Minibinder variants against a Nitrospirota cytochrome P460 domain-containing protein

The starting design is a 74-residue minibinder that rests its first and third helices against a cytochrome P460 domain-containing protein from Nitrospirota. All structures and outcomes here are computed from a structural model, so they are plausible predictions that no measurement has checked.

Target sequence: MESGAGSSSLAKASTATPKDGQLALPTGYQNWPTFLSGVQRPDAKQVRELFINAIGAKTNVGQPFPNGTVMVMELYKAKMAGETPEAGADGQLIKGDLAKVFVMGKGEGWGQEVPDNLKNGQWVFAAYGPDGKALAEDFTKCRACHAPLAQKDFVHRYDEYFEKRMAR

Starting binder: NLEDLELSSEQFVRAIQLMMQYLGKGKESKEDFKEILLNNEKLGITQEQLDYFFRVFMNEFFEEVLKAYREKRQ

Structure prediction before any mutation:
């Protein structure tokens, strides 16, 4: 699919429904509203930073995120002291190198060209390396992880997001 | 050797499907579910794979999904 480079009316192209792996890495997502910050995964030796675009950030608790919502997750390796993660002064893991960036986005009619047990509503997924290049990721696992959370709009940590957002 | 601990995509998807069936029947014991996975011959996972899977993923995931299922029954 060809899309206009953001300004030309003569270059209007039909947009295909993106498939897994085809969702763009949004520019400037680091300036988006925070979904959750500093998420600790000591068992996986990771720290995660999660962002949500302005569209998604307007969602009322208990409602699904609207079409046009994009979420970005940065996956950092925990800084290691030998085989054990190094702990900061507060006892939390310290972010080391960025390892991956996951993107999920929702749009009308998206995400329907997969087996029924792997459908996550209208969400589609993509993955990027720290250099911003697309990764050949196994999105089957992503979809399986999200599938059991249909009543949370297929979003992990849904309740935690809204609890933290209300406390801000 | 760590590659031997990770589940294949097929094993992963099947384990999650089994969890959804288990919780969908109103069962809630994580330890009983762990045993169900270990004893599933089609799944073919080892004790070492199971321990790794629960440590890095399922311990937290099972609880999140269980909470959602309990709320659905309200």
């Amino acid at each position: 699919m060809e899309s206009g480079a953001g300004s030309s009316s003569l270059a209007k192209a039909s947009t295909a429904t993106p498939k897994d792996g085809q969702l763009a890495l949004p520019t400037g997502y680091q300036n988006w509203p925070t979904f959750l910050s500093g998420v600790q995964r000591p068992d996986a030796k990771q720290v995660r930073e999660l962002f949500i675009n302005a569209i998604g950030a307007k969602t009322n608790v208990g409602q699904p995120f609207p079409n046009g919502t994009v979420m970005v997750m940065e996956l950092y390796k925990a800084k290691m002291a030998g085989e054990t993660p190094e702990a900061g002064a507060d006892g939390q893991l310290i972010k080391g190198d960025l390892a991956k960036v996951f993107v999920m986005g929702k749009g009308e009619g998206w995400g329907q060209e997969v087996p029924d047990n792997l459908k996550n509503g209208q969400w589609v997924f993509a993955a990027y390396g720290p250099d911003g290049k697309a990764l050949a990721e196994d999105f089957t696992k992503c979809r399986a992880c999200h599938a059991p959370l249909a009543q949370k709009d297929f979003v992990h940590r849904y309740d935690e997001y809204f609890e933290k957002r209300m406390a801000r | 050797n760590l590659e031997d601990l990770e589940l294949s995509s097929e094993q992963f998807v099947r384990a999650i499907q089994l969890m959804m069936q288990y919780l969908g029947k109103g069962k809630e014991s994580k330890e009983d579910f762990k045993e169900i996975l270990l004893n599933n011959e089609k799944l073919g996972i080892t004790q070492e794979q199971l321990d790794y899977f629960f440590r890095v993923f399922m311990n937290e995931f099972f609880e999140e999904v269980l909470k959602a299922y309990r709320e659905k029954r309200q």

On binder helix 1, S9 hydrogen-bonds to target D138, while F12, I16 and M20 cover a largely nonpolar patch around target A144, C145 and P148. Helix 3 meets the same patch through F57, F61 and V65, and its E60, K67 and E71 form salt bridges nearby. Each mutant is made from the current lead, initially this design, and compared with it. All edits are to the binder.

The first mutant, S9W, replaces the small serine that bonds to target D138 with tryptophan. Predicted binding is greatly reduced. The model cannot place the binder with confidence, which suggests that the site has no room for so large a ring.

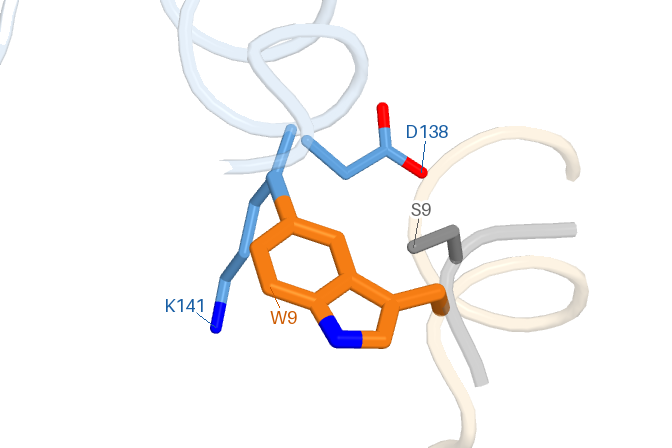
S9W beside target D138 and K141, with the old side chain in gray, the new one in orange and target residues in blue. In every panel, a dashed line is a polar contact in that particular model; the discussion ignores those that don't recur across predictions.

F12M and K72E change the ring lying against target K141, A144 and C145 and the lysine touching target Q151. Together they are predicted to be neutral. M12 keeps only target K141, while E72 stays against target Q151 and adds a hydrogen bond to it. Binder I16 now reaches target C145, so gains may offset losses.

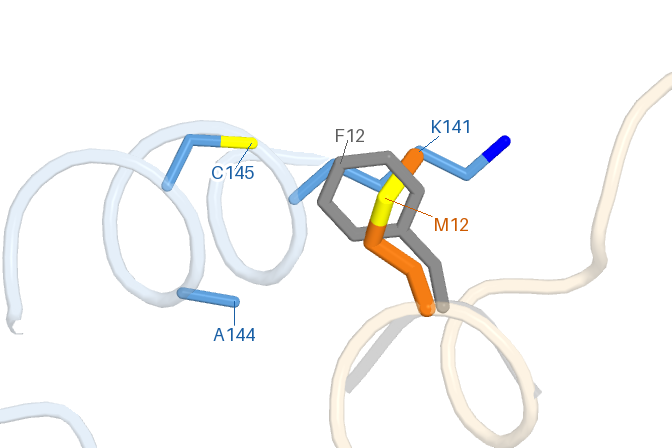
F12M with target K141, A144 and C145.

E64F removes a glutamate that touches target L149 and H156 and hydrogen-bonds to H156 and the R157 backbone. Predicted binding is essentially unchanged. The phenylalanine lies against target H156 and R157, and this packing may make up for the lost hydrogen bonds.

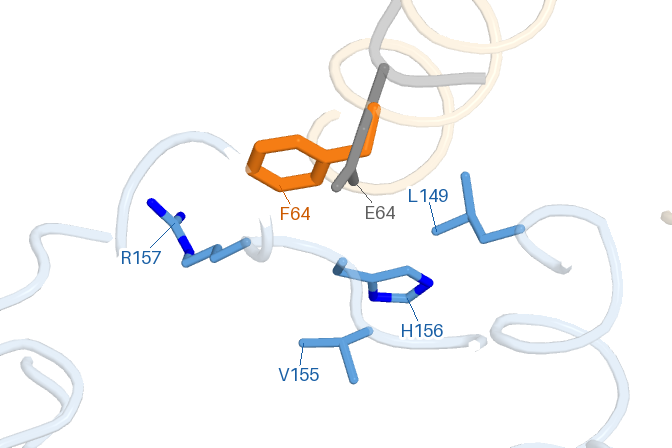
E64F among target L149, V155, H156 and R157.

E60P puts proline in place of the glutamate that forms salt bridges with target R41 and R157. Predicted affinity stays about the same. P60 rests on target R41, and binder E6 gains a salt bridge to target K141. The original charge pairs seem dispensable here, perhaps because other contacts compensate.

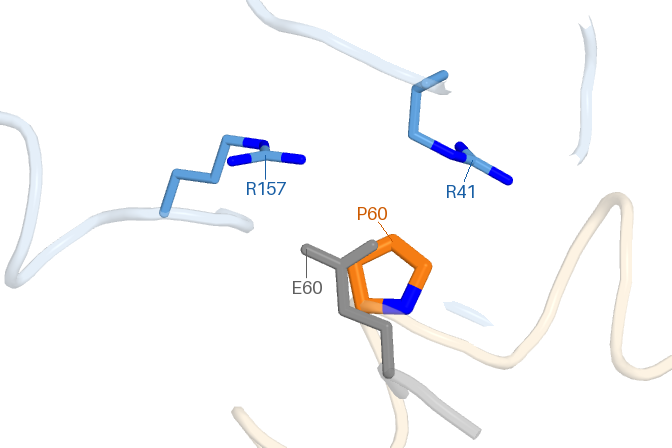
E60P with target R41 and R157.

M20W and E60Q enlarge a residue on target P148 and remove the charge paired with target R41 and R157. This mutant is predicted to bind far more weakly. W20 touches target A147 and P148, and Q60 hydrogen-bonds to target R157, but binder L7, F12 and I16 lose their respective contacts with target K141, A144 and P148. Since proline is tolerated at position 60, the likelier cause is tryptophan displacing helix 1, though neither edit is tested alone.

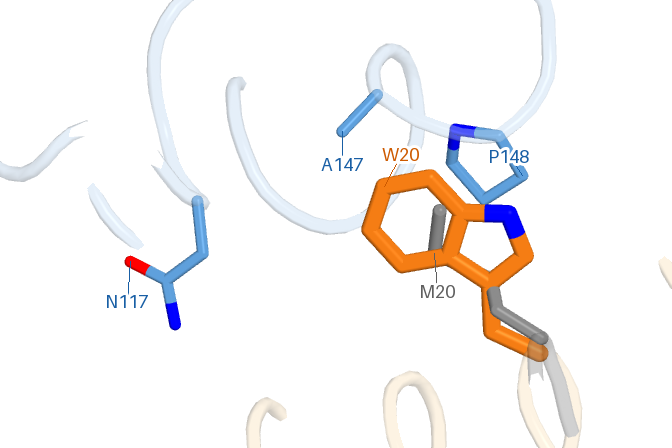
M20W near target N117, A147 and P148.

S9N and A68I alter the serine bonded to target D138 and an alanine whose backbone bonds to target Q151. Predicted binding is improved, and both edits are carried forward in the current lead. N9 keeps the bond to target D138 and also touches T140, while I68 lies against target L149, Q151 and K152. Each seems to fill spare space at one end of the interface, but their contributions cannot be separated.

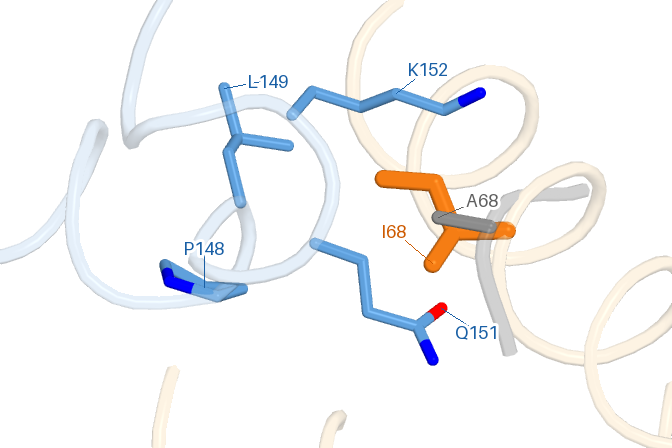
A68I with target P148, L149, Q151 and K152.

L7Q and S8F fall in the loop before helix 1, where the L7 backbone bonds to target K141 and S8 only grazes that lysine. Predicted affinity decreases sharply. No reliable binding arrangement emerges. The edits may reshape or crowd the loop, but there are no contacts to show how.

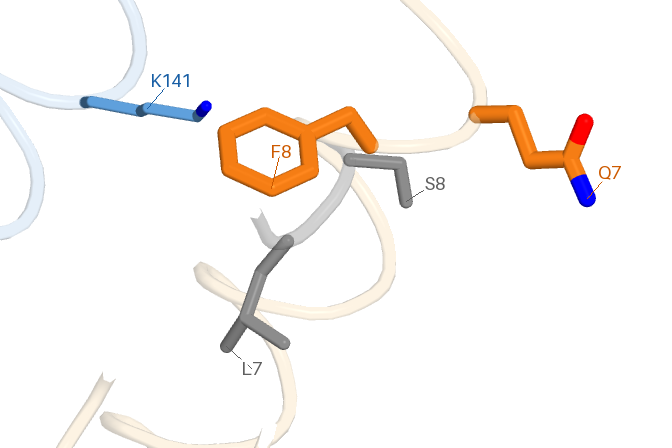
L7Q and S8F near target K141, with the mutant overlaid on the earlier design's pose.

F57I and F61Q replace two helix 3 rings that touch target C145, with F61 also meeting target P148 and H156. The pair is predicted to be deleterious. I57 hardly reaches target C145, and Q61 retains only target H156. Uncovering the nonpolar patch is a plausible cost.

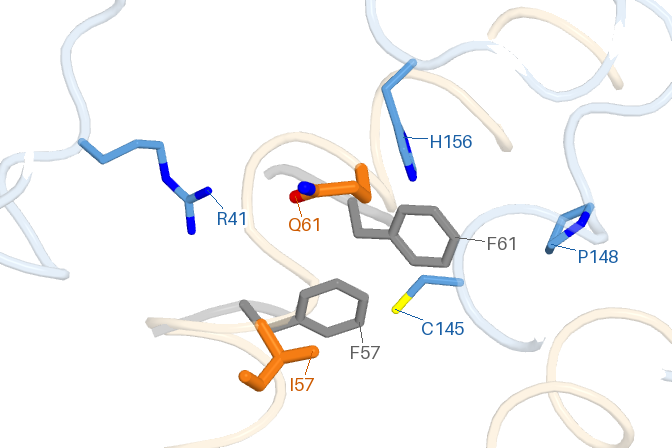
F57I and F61Q with target R41, C145, P148 and H156.

E64Y puts tyrosine where glutamate touches target L149 and bonds to H156 and the R157 backbone. By the model, this mutant is less likely to bind. Y64 keeps only target L149, and binder I16, F57 and I68 each lose some packing. Unlike phenylalanine in the starting design, tyrosine appears to give up the hydrogen bonds without settling against target H156 and R157.

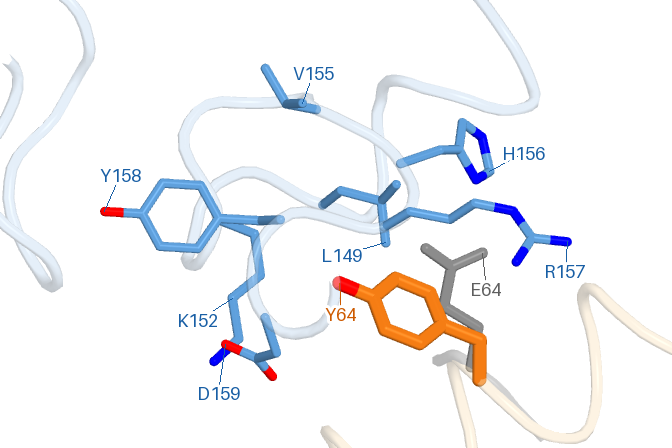
E64Y among target L149, H156, R157 and their neighbors.

E64N swaps the same glutamate, the partner of target L149, H156 and R157, for a shorter, neutral amide. Predicted binding is reduced. N64 touches target L149 and H156 and still bonds to the R157 backbone, but the hydrogen bond to H156 is gone. That loss, along with looser packing by binder I16 and F57, may account for the result.

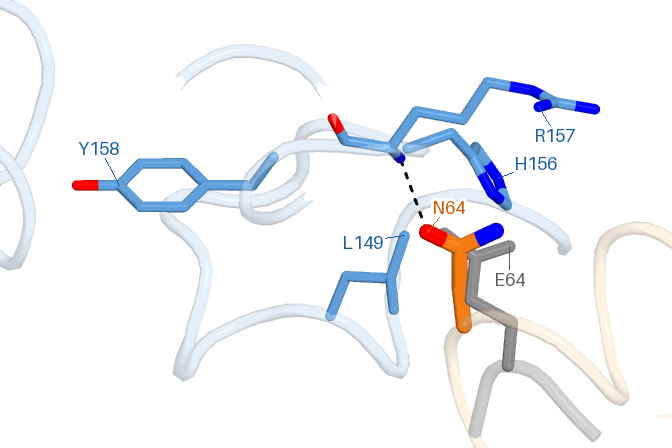
E64N with target L149, H156, R157 and Y158.

N9Q and F57Q lengthen the amide at target D138 and T140 and replace the ring on target C145 with a polar side chain. Predicted affinity decreases. Q9 preserves its contacts, whereas Q57 finds no stable partner. Binder F61 also slips off target C145 and H156, and binder K67 loses its salt bridge to target D159. The trouble seems to lie along helix 3, although either edit could contribute.

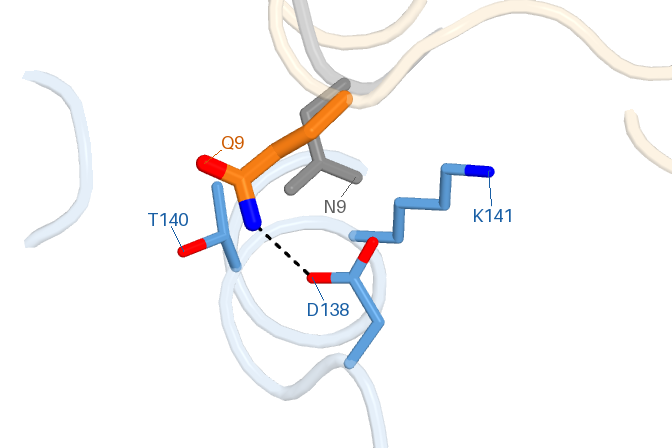
N9Q beside target D138, T140 and K141.

F57V exchanges that ring on target C145 for a small, branched, nonpolar side chain. The mutant is predicted to bind more tightly and becomes the current lead. V57 only brushes target R41 and C145, but binder R55 gains a hydrogen bond to the target D43 backbone, and binder E64 regains packing against target H156. Valine may let helix 3 seat better. In hindsight, this points to F61Q as the costlier edit in its pairing with F57I.

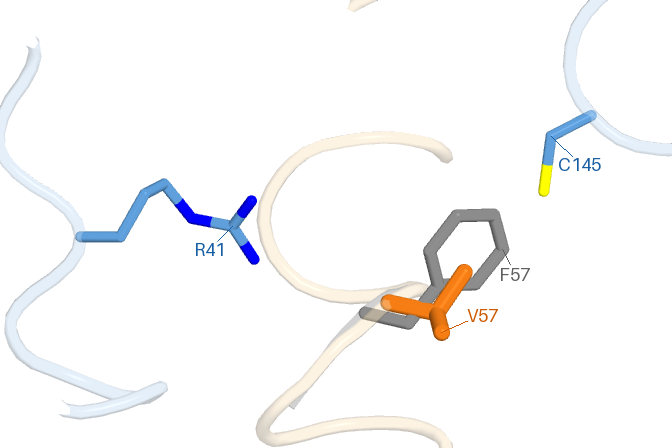
F57V with target R41 and C145.

I16L and E60D reshape the residue on target P148 and shorten the acid paired with target R41 and R157. This mutant is predicted to bind more weakly. L16 shifts from target P148 to A144 and C145, and D60 keeps only the bridge to target R157. Leaving target P148 could matter, as could leaving R41, which even proline at position 60 still touches.

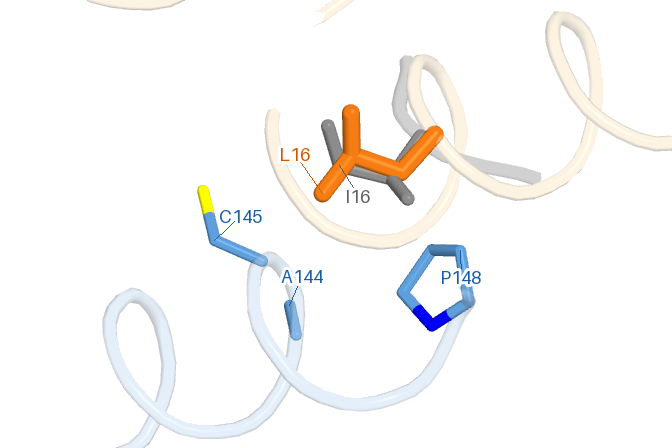
I16L near target A144, C145 and P148.

Q17E and K67R change a glutamine that skims target N117 and the lysine paired with target D159. Predicted binding is about unchanged. E17 hydrogen-bonds to target N117, while R67 makes no lasting contact. The gain and loss may cancel, or both may be minor.

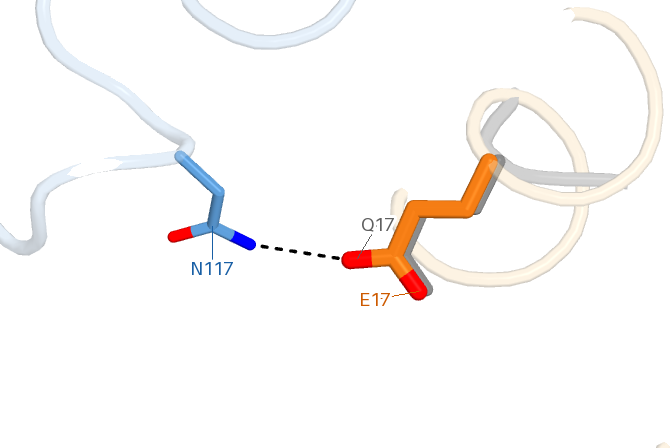
Q17E beside target N117.

N9Y and E60K bring a large ring to the site at target D138 and T140 and reverse the charge facing target R41 and R157. The model finds this mutant much less likely to bind and gives it no dependable placement. Crowding at position 9 would fit the S9W result, and repulsion between lysine and the target arginines could add to it.

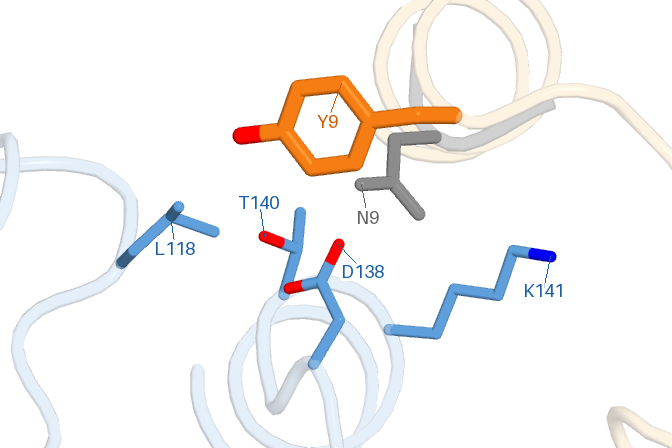
N9Y near target L118, D138, T140 and K141, with the mutant overlaid on the earlier design's pose.

F61Y adds a hydroxyl to the ring that sits on target C145, P148 and H156. The edit is predicted to be neutral. Y61 stays against target C145 and H156 and hydrogen-bonds to the C145 backbone, which may balance its lost contact with P148.

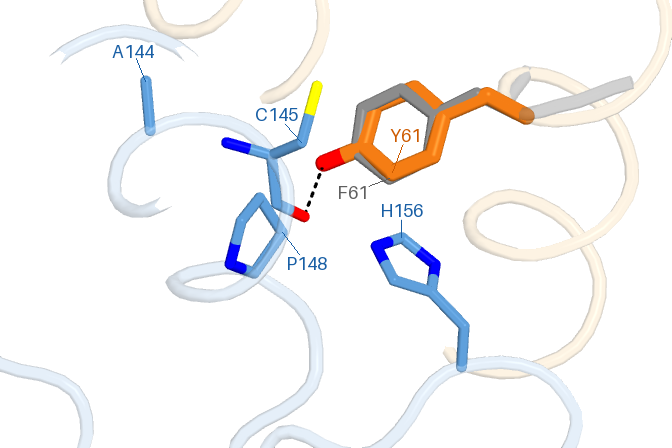
F61Y with target A144, C145, P148 and H156.

F12Y and F61W enlarge two rings on target C145, the first also touching target K141 and A144, the second target P148 and H156. The combination is predicted to be strongly deleterious. Y12 keeps its contacts, and W61 lies on target C145 and P148 and bonds to the C145 backbone, but leaves H156. Binder R55 comes away from target D43, and binder V65 from target P148. Extra bulk may lever helix 3 out of place, though neither edit can be blamed alone.

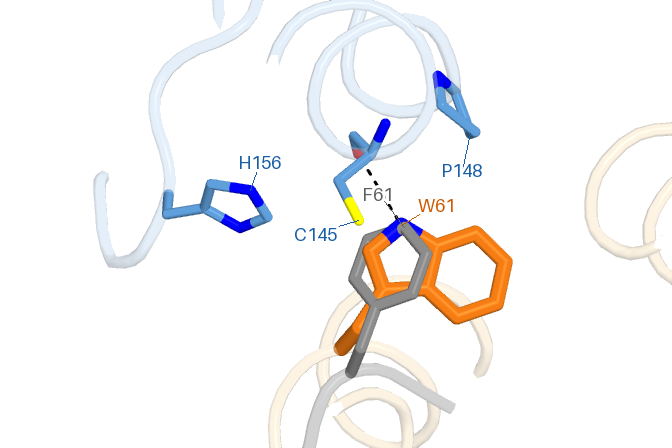
F61W with target C145, P148 and H156.

The best design overall carries S9N, F57V and A68I. It is predicted to bind far more tightly than the start, and its interface is modelled with confidence.

Final binder: NLEDLELSNEQFVRAIQLMMQYLGKGKESKEDFKEILLNNEKLGITQEQLDYFFRVVMNEFFEEVLKIYREKRQ

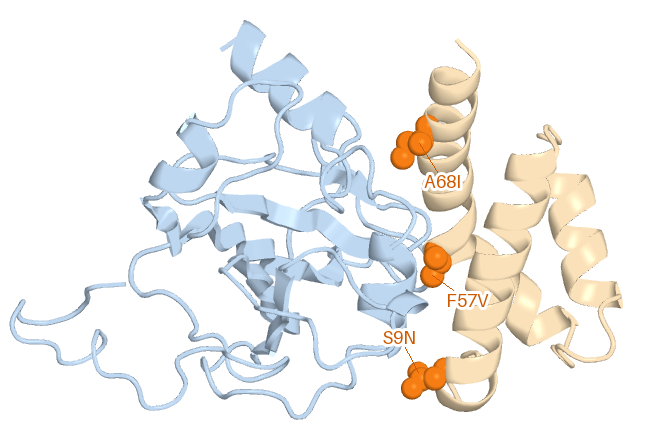
The final complex, with the target in pale blue, the binder in pale orange and side chains that differ from the start as orange spheres.

The predictions favor a binder that covers target A144, C145 and P148 with nonpolar side chains of fitting size, namely binder F12, I16, M20, F61 and V65, with tyrosine also acceptable at 61. Valine is preferred to phenylalanine at 57. At the ends of the interface, they favor the combination of a small hydrogen-bonding asparagine at 9, facing target D138, and isoleucine at 68, against target L149, Q151 and K152. Glutamate suits position 60, by target R41 and R157, and position 64, by target H156 and R157, although proline and phenylalanine respectively do about as well in the starting design.

The predictions argue against large rings at binder position 9 and against tyrosine or asparagine at 64. On the less direct evidence of paired edits, they also disfavor tryptophan at 20 or 61, glutamine at 57 or 61, lysine at 60, I16L with E60D, and L7Q with S8F.